# Shaping an antibody against a Blastopirellula STAS domain protein

The target is a STAS domain-containing protein from Blastopirellula, possibly just one domain of it: MNLETENQPLEVVLSVTGKTFINGVEALLDAHLRRLCSQERCARSVRIVAGEECRFDHVAEIFRVCRHWGVADISLAS

The starting binder is an antibody Fv, with heavy-chain and light-chain variable domains: VH: EVQLVESGGGLVQPGGSLRLSCAASGFTFSSSYIHWVRQAPGKGLEWVAYIKPKDGSTSYADSVKGRFTISADTSKNTAYLQMNSLRAEDTAVYYCARKLKFPGNPLRSAFAYWGQGTLVTVSS VL: DIQMTQSPSSLSASVGDRVTITCRASQSVGDDVAWYQQKPGKAPKLLIYSAFVRISGVPSRFSGSRSGTDFTLTISSLQPEDFATYYCQQFYDSSSWTFGQGTKVEIK

Here is the predicted structure of the unmutated complex.
Amino acid sequence: MNLETENQPLEVVLSVTGKTFINGVEALLDAHLRRLCSQERCARSVRIVAGEECRFDHVAEIFRVCRHWGVADISLAS
Amino acid sequence: EVQLVESGGGLVQPGGSLRLSCAASGFTFSSSYIHWVRQAPGKGLEWVAYIKPKDGSTSYADSVKGRFTISADTSKNTAYLQMNSLRAEDTAVYYCARKLKFPGNPLRSAFAYWGQGTLVTVSS
Amino acid sequence: DIQMTQSPSSLSASVGDRVTITCRASQSVGDDVAWYQQKPGKAPKLLIYSAFVRISGVPSRFSGSRSGTDFTLTISSLQPEDFATYYCQQFYDSSSWTFGQGTKVEIK
Repeated sequence: MNLETENQPLEVVLSVTGKTFINGVEALLDAHLRRLCSQERCARSVRIVAGEECRFDHVAEIFRVCRHWGVADISLAS
Repeated sequence: EVQLVESGGGLVQPGGSLRLSCAASGFTFSSSYIHWVRQAPGKGLEWVAYIKPKDGSTSYADSVKGRFTISADTSKNTAYLQMNSLRAEDTAVYYCARKLKFPGNPLRSAFAYWGQGTLVTVSS
Repeated sequence: DIQMTQSPSSLSASVGDRVTITCRASQSVGDDVAWYQQKPGKAPKLLIYSAFVRISGVPSRFSGSRSGTDFTLTISSLQPEDFATYYCQQFYDSSSWTFGQGTKVEIK
């Protein structure tokens, strides 16, 4: 059996203003996942870090984008 | 860290009264919704009531409406469930709980934080 | 009220098995379903939020899915610590947060 797994999830930090940061750098999650998939390196796991001050509609949008690009494992740390 | 600690459970006769306490720490108590959820022995979970301490907003399940009163003391970071006219079917472990919240829809969310529970037994 | 009908009520499985638990909502609830694990004498523990989203610290063998009003919790490879009772819950209705009746997962 081939264990081709991403051992490290893509960490996405959501700011209170709705900005997303990937590896400490502001980036749009949709564009980032699109680039990964176009390079055949689609993320299998995304870990979302969102404090309780973050708006729900911004958190929900991250969930939607992850599902759109077929992320197999979406996790939330609050 | 978020902590919720229930107390006040015990044995009480039908028709009796009991007050439960939920001491909270690790979050902004006054602006959070504090919930009670109960579980009868060997049974599933049932939501009971909530309060938002800052404005006193409350809601109750139909099964307890008119008999239970939820309140809060923000100076003590503590919510209370006053249970009156107790019935055998009120026998349960009572959990204090708080939801995973985000501004915009704090009630439309799941229970991320729970206390250890306190047992209320209503029996002759 | 929105009813959550959970199945099966119990199951027996071996370590390493793939386990699937299903929950049906009596009406549309969108993705507003959570899954909890409860061990004897302990409070429930939130596992899955919004049908698909695993809470950080929950092992990656737990996953959630949705097809219409049918929601599924999957444990891809059952471990000894996973023997517990599992509950689904709708949180779509902000005046009622009904739970499924539970599924007890036992060691075979």

Residues are numbered sequentially along each chain, without an antibody numbering scheme. The site on the target includes a loop from Gly51 to Arg55, the helical residues Phe56, Val59, Phe63 and Arg67, and a strand from Asp73 to Ala77. Arg47 and Ala50, also in strand structure, and the loop residue Ser78 complete it. The antibody meets this surface mainly through heavy-chain CDR-H3 and light-chain CDR-L2.

Every structure and outcome here is computed, and none has been measured. Each variant is built on the best design so far, called the reference, and compared with it. The starting antibody is the first reference.

## 1. Light-chain Arg54Met

What happens when light-chain Arg54, in CDR-L2, becomes methionine? The variant comes out far behind in the prediction, so the reference stands.

The arginine forms a salt bridge with the target's Asp73 and rests against Ser75, while its backbone hydrogen-bonds to the backbone of Ile74 and Leu76. Methionine is long and flexible too, but uncharged. The variant has no reliable modelled pose, so the lost charge pair is only a likely explanation.

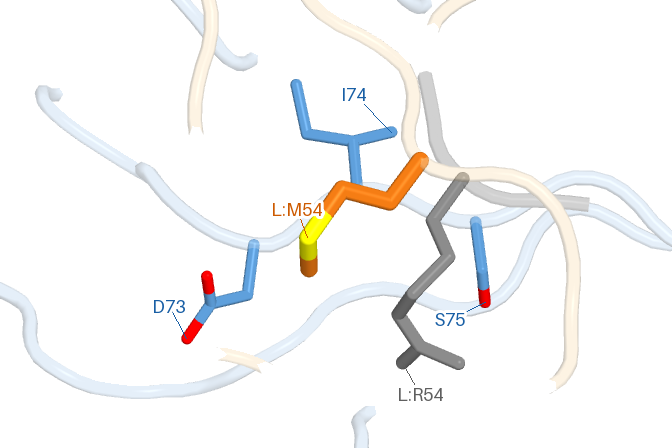
Light-chain Arg54Met, with the old side chain in gray, the new one in orange and the target's Asp73, Ile74 and Ser75 in blue. These views use one predicted model apiece and draw its polar contacts as dashes; the text counts only contacts that most of the models share.

## 2. Light-chain Arg54Gln

How does polar glutamine fare in the same place? Arg54Gln is predicted to diminish binding sharply and is dropped.

Glutamine can donate hydrogen bonds, but it is shorter than arginine and has no charge to offer the target's Asp73. Again the complex cannot be modelled with confidence. Polarity alone does not seem to replace the salt bridge.

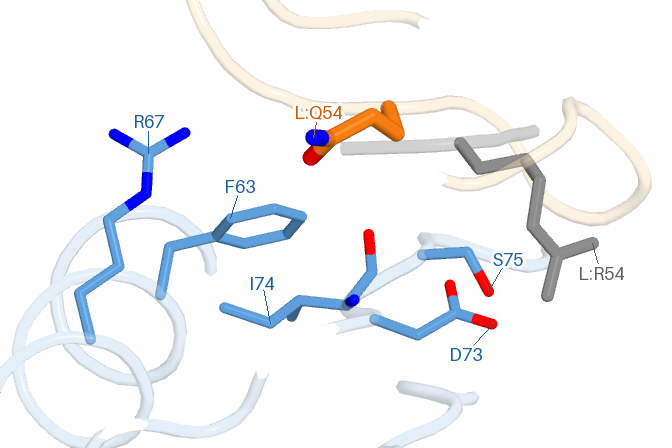
Light-chain Arg54Gln with the target's Phe63, Arg67, Asp73, Ile74 and Ser75.

## 3. Heavy-chain Tyr113Trp

What about exchanging heavy-chain Tyr113, at the end of CDR-H3, for tryptophan? This change is predicted to destabilize the complex severely, and the tyrosine stays.

Tyr113 only grazes the target's Glu52 and Ser78, and the variant has no dependable pose. Such light contact does not explain so large a setback. The bigger ring may crowd the edge of the interface or disturb the base of the loop.

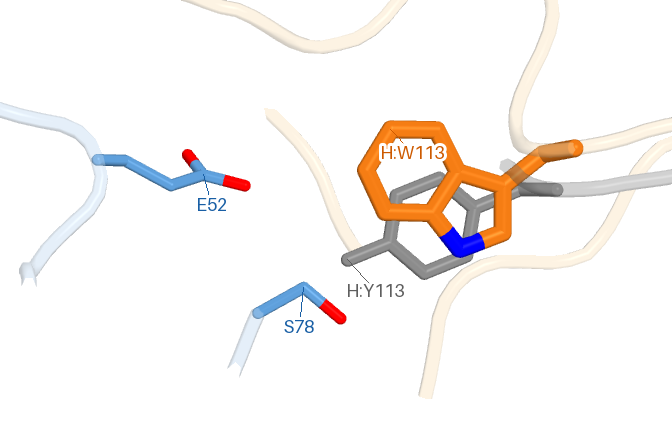
Heavy-chain Tyr113Trp with the target's Glu52 and Ser78.

## 4. Light-chain Ile55Gly

What follows from replacing light-chain Ile55, in CDR-L2, with glycine? The prediction puts this variant far behind, and it is set aside.

The isoleucine makes only glancing contact with the target's Leu76, but it lies between light-chain Arg54 and Ser56, which both hydrogen-bond to that residue's backbone. Glycine removes the side chain and frees the main chain, which could loosen this whole segment. With no trustworthy pose for the variant, that remains an inference.

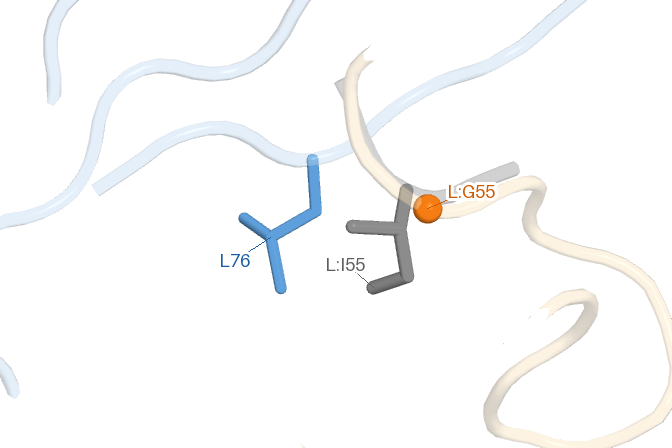
Light-chain Ile55Gly with the target's Leu76.

## 5. Heavy-chain Lys54Ser

Over in CDR-H2, what does serine do in place of heavy-chain Lys54? It is predicted to boost binding, and the variant becomes the reference.

Neither the long, charged lysine nor the small, neutral serine holds a lasting contact with the target. The contacts therefore leave this gain unexplained, though an indirect effect on loop shape or overall charge is possible.

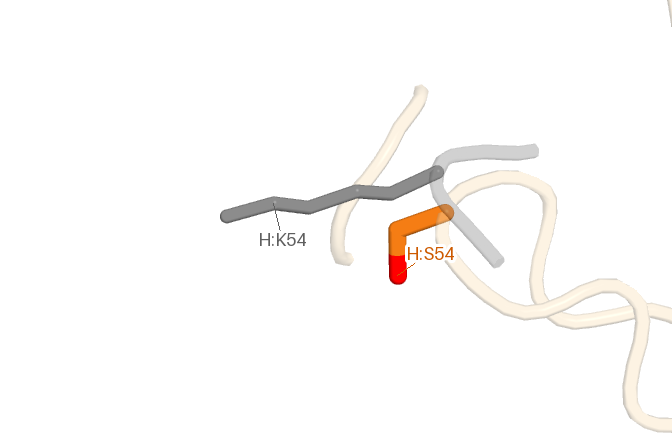
Heavy-chain Lys54Ser, with no target residue near enough to be drawn.

## 6. Heavy-chain Asn105Arg

With that serine in place, how does arginine compare with heavy-chain Asn105 in CDR-H3? Asn105Arg comes out ahead in the prediction and is carried forward.

Both residues lie against the target's Phe56. Arginine's longer chain and flat, charged tip suit an aromatic ring, so it may cover that surface better. No new partner appears, however, and heavy-chain Phe102 loses contact with the target's Leu76, so the explanation is tentative.

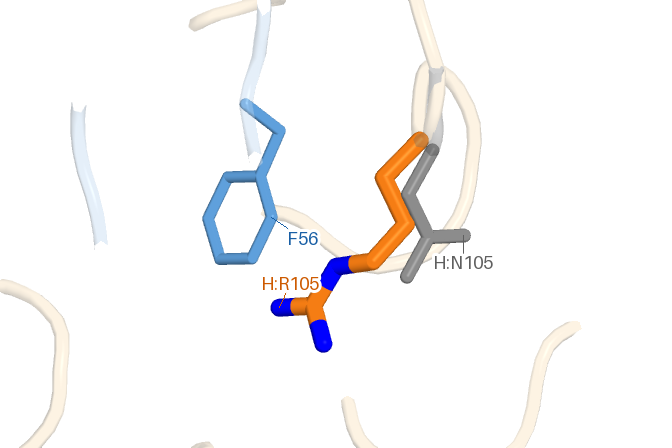
Heavy-chain Asn105Arg with the target's Phe56.

## 7. Light-chain Arg54Tyr

Back in CDR-L2, what is the effect of tyrosine at light-chain position 54? A large loss of binding is predicted, and the reference keeps its arginine.

Tyrosine's hydroxyl could in principle hydrogen-bond to the target's Asp73, but it sits on a rigid, neutral ring. No convincing pose emerges. As with methionine and glutamine, the missing salt bridge is a plausible cause.

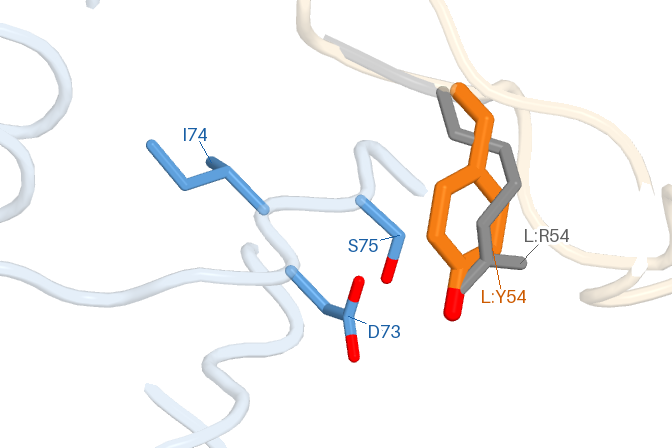
Light-chain Arg54Tyr with the target's Asp73, Ile74 and Ser75.

## 8. Light-chain Val53Phe

One residue earlier, what if light-chain Val53 becomes phenylalanine? The change is predicted to destabilize the complex greatly and is not kept.

Valine nestles among the target's Phe63, Ile74, Ser75 and Leu76, where helix meets strand. This largely hydrophobic spot suits a compact, branched side chain. The variant cannot be placed on the target with confidence, perhaps because the ring is too big for the space.

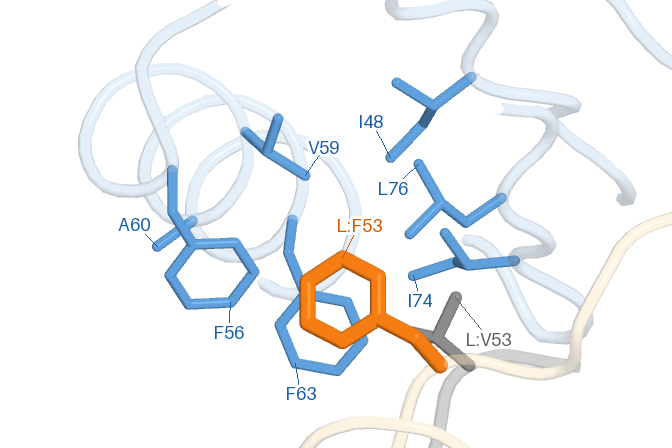
Light-chain Val53Phe with nearby target residues, including Phe56, Val59, Phe63, Ile74 and Leu76.

## 9. Heavy-chain Pro103Arg

How does the complex respond when heavy-chain Pro103, in CDR-H3, becomes arginine? The variant is predicted to stabilize it and takes over as the reference.

Proline lies against the target's Glu53 and Arg55 and shares a backbone hydrogen bond with Phe56. Arginine keeps these contacts, adds a salt bridge to Glu53, and both touches Cys54 and hydrogen-bonds to its backbone. Proline has no backbone NH to donate, which may explain why that bond appears only now.

Other contacts shift too. Heavy-chain Phe102 picks up the target's Ala50 and regains Leu76. Heavy-chain Lys101 loses a backbone hydrogen bond to the target's Glu52, and light-chain Ser50 leaves the target's Phe63. This variant alone cannot show which difference matters most.

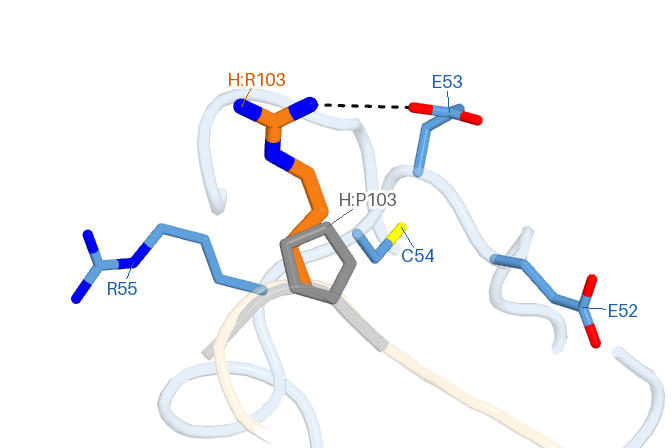
Heavy-chain Pro103Arg with the target's Glu52, Glu53, Cys54 and Arg55.

## 10. Heavy-chain Arg103Ile

What if that new arginine becomes isoleucine? The two come out about level in the prediction, so Arg103 remains.

Isoleucine still lies against the target's Glu53, Cys54 and Arg55, and keeps the backbone hydrogen bonds to Cys54 and Phe56. Only the salt bridge goes. The advantage over proline therefore probably lies in backbone pairing and close fit, with little owed to charge.

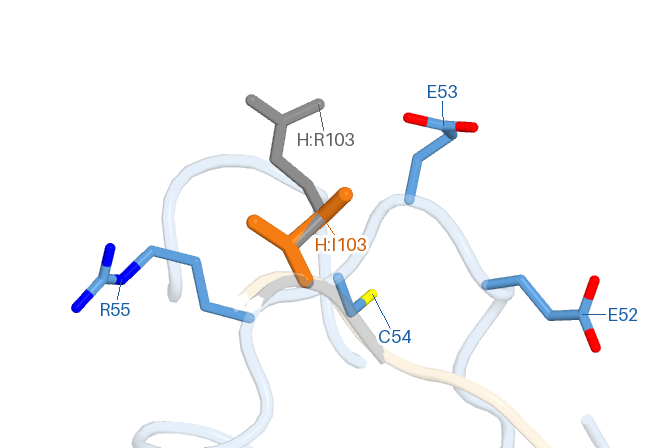
Heavy-chain Arg103Ile with the target's Glu52, Glu53, Cys54 and Arg55.

## 11. Heavy-chain Arg98Thr

At the start of CDR-H3, how does threonine do in place of heavy-chain Arg98? It is predicted to diminish binding, and the reference is unchanged.

Arg98 forms a salt bridge with the target's Glu52, whereas the short, neutral threonine has no persistent contact with the target. Light-chain Ser50 returns to the target's Phe63, apparently without making up the difference. This charge pair seems to matter more than the one at Glu53.

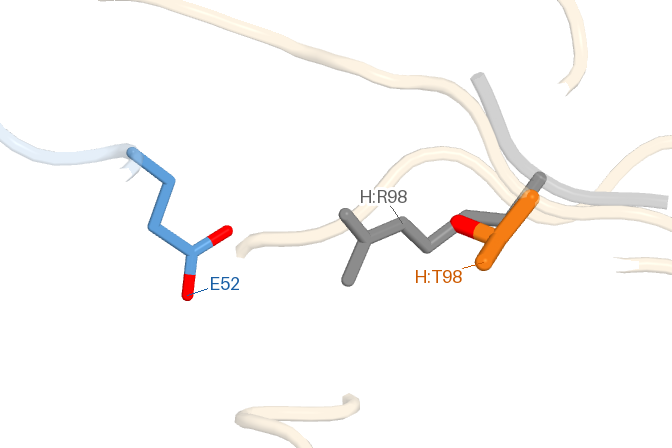
Heavy-chain Arg98Thr with the target's Glu52.

## 12. Heavy-chain Arg105Lys

What does lysine do at heavy-chain position 105? Predicted binding is essentially unchanged, and the arginine is retained.

Lysine rests on the target's Phe56 just as arginine does. Both are long and positively charged, unlike the original asparagine, so reach or charge may count for more here than the shape of the tip.

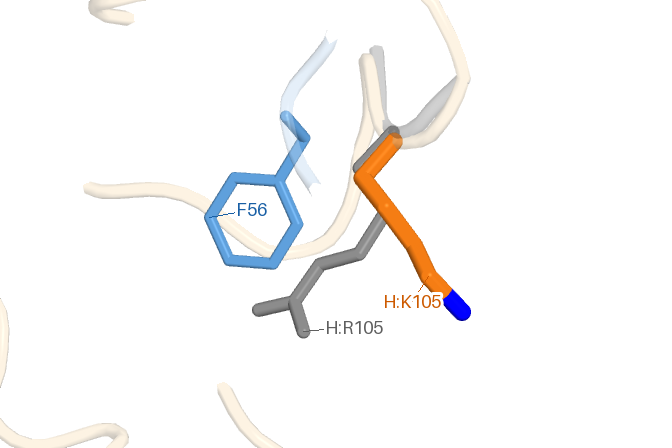
Heavy-chain Arg105Lys with the target's Phe56.

## 13. Light-chain Arg54Trp

And what of tryptophan in place of light-chain Arg54? This variant falls far behind in the prediction and is discarded.

This time there is a pose to inspect. Tryptophan lies against the target's Asp73 and Ser75 and preserves the backbone hydrogen bonds to Ile74 and Leu76, while heavy-chain Lys101 regains its backbone hydrogen bond to the target's Glu52. The salt bridge is gone, however. All four replacements lack arginine's charge, which points to the pairing with Asp73 as their shared deficit.

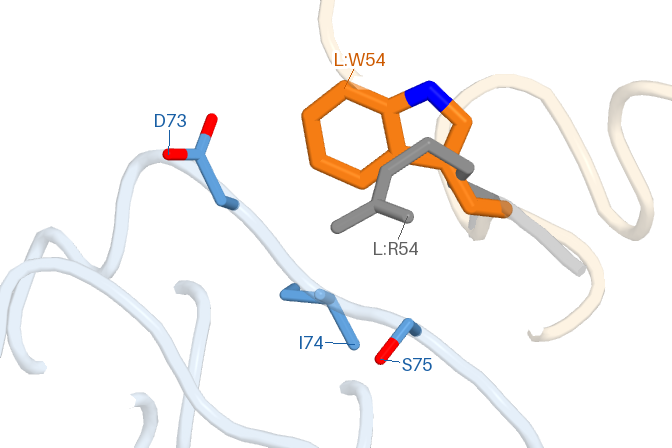
Light-chain Arg54Trp with the target's Asp73, Ile74 and Ser75.

## 14. Heavy-chain Lys99Arg

What comes of swapping heavy-chain Lys99, in CDR-H3, for arginine? The complex is predicted to be about as stable as before, so the lysine stays.

Lysine merely brushes the target's Glu52, and arginine settles on no target residue. The change preserves the charge at a position that appears to do little directly at the interface.

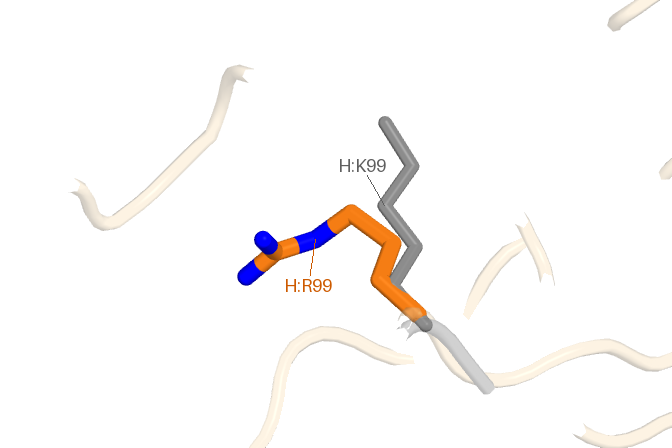
Heavy-chain Lys99Arg, with no target residue within drawing range.

## 15. Heavy-chain Lys101Leu

Further along CDR-H3, how does leucine compare with heavy-chain Lys101? It comes out neither ahead nor behind in the prediction and is not adopted.

Lysine leans on the target's Glu52 without forming a salt bridge. With leucine, that contact gives way to a backbone hydrogen bond to the same residue. A positive charge seems unnecessary here, even beside an acidic side chain.

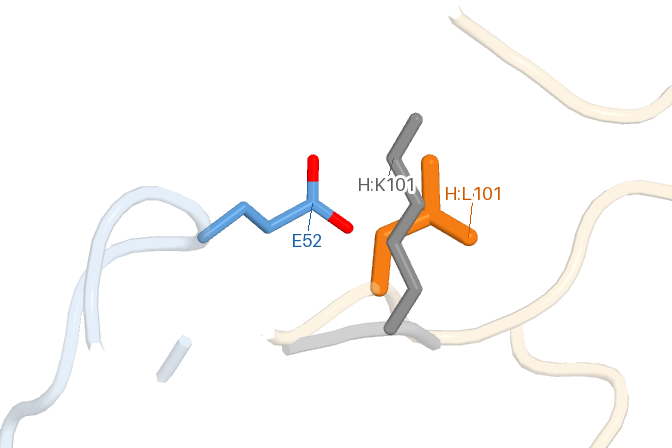
Heavy-chain Lys101Leu with the target's Glu52.

## The best design and what the target wants

The best design carries the heavy-chain changes Lys54Ser, Pro103Arg and Asn105Arg with the original light chain, and it comes out far ahead of the starting antibody in the prediction.

Its sequence is: VH: EVQLVESGGGLVQPGGSLRLSCAASGFTFSSSYIHWVRQAPGKGLEWVAYIKPSDGSTSYADSVKGRFTISADTSKNTAYLQMNSLRAEDTAVYYCARKLKFRGRPLRSAFAYWGQGTLVTVSS VL: DIQMTQSPSSLSASVGDRVTITCRASQSVGDDVAWYQQKPGKAPKLLIYSAFVRISGVPSRFSGSRSGTDFTLTISSLQPEDFATYYCQQFYDSSSWTFGQGTKVEIK

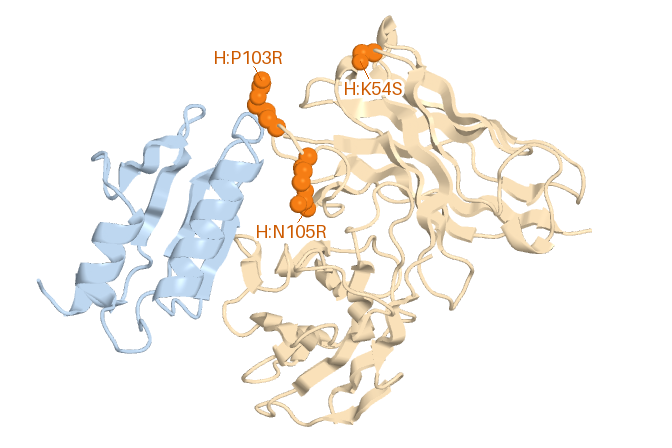
The whole final complex, with the target in pale blue, the binder in pale orange and the side chains that differ from the start as orange spheres.

Along the target's strand, the predictions favor leaving CDR-L2 intact. Light-chain position 54 wants arginine opposite Asp73, position 53 a compact hydrophobic residue, and position 55 isoleucine over glycine. Light-chain Tyr49, Phe52 and Ser56, never varied, add contacts with the target's Phe63, Arg67 and Arg47, respectively.

Along the target's loop and the adjoining helix, the predictions favor arginine at heavy-chain position 98 to meet Glu52. Heavy-chain position 103 does best with a residue able to donate a backbone hydrogen bond, whether arginine or isoleucine, and position 105 with a long, positive side chain against the target's Phe56. Heavy-chain Phe102, also untested, spreads its contacts across the target's Ala50, Gly51, Glu52, Cys54, Phe56, Val59 and Leu76. Heavy-chain positions 99 and 101 tolerate the changes tried, and serine is preferred to lysine at heavy-chain position 54 for reasons the contacts do not reveal.

The predictions argue against giving up the salt bridges to the target's Asp73 and Glu52, putting glycine at light-chain position 55, or adding bulk at light-chain Val53 or heavy-chain Tyr113.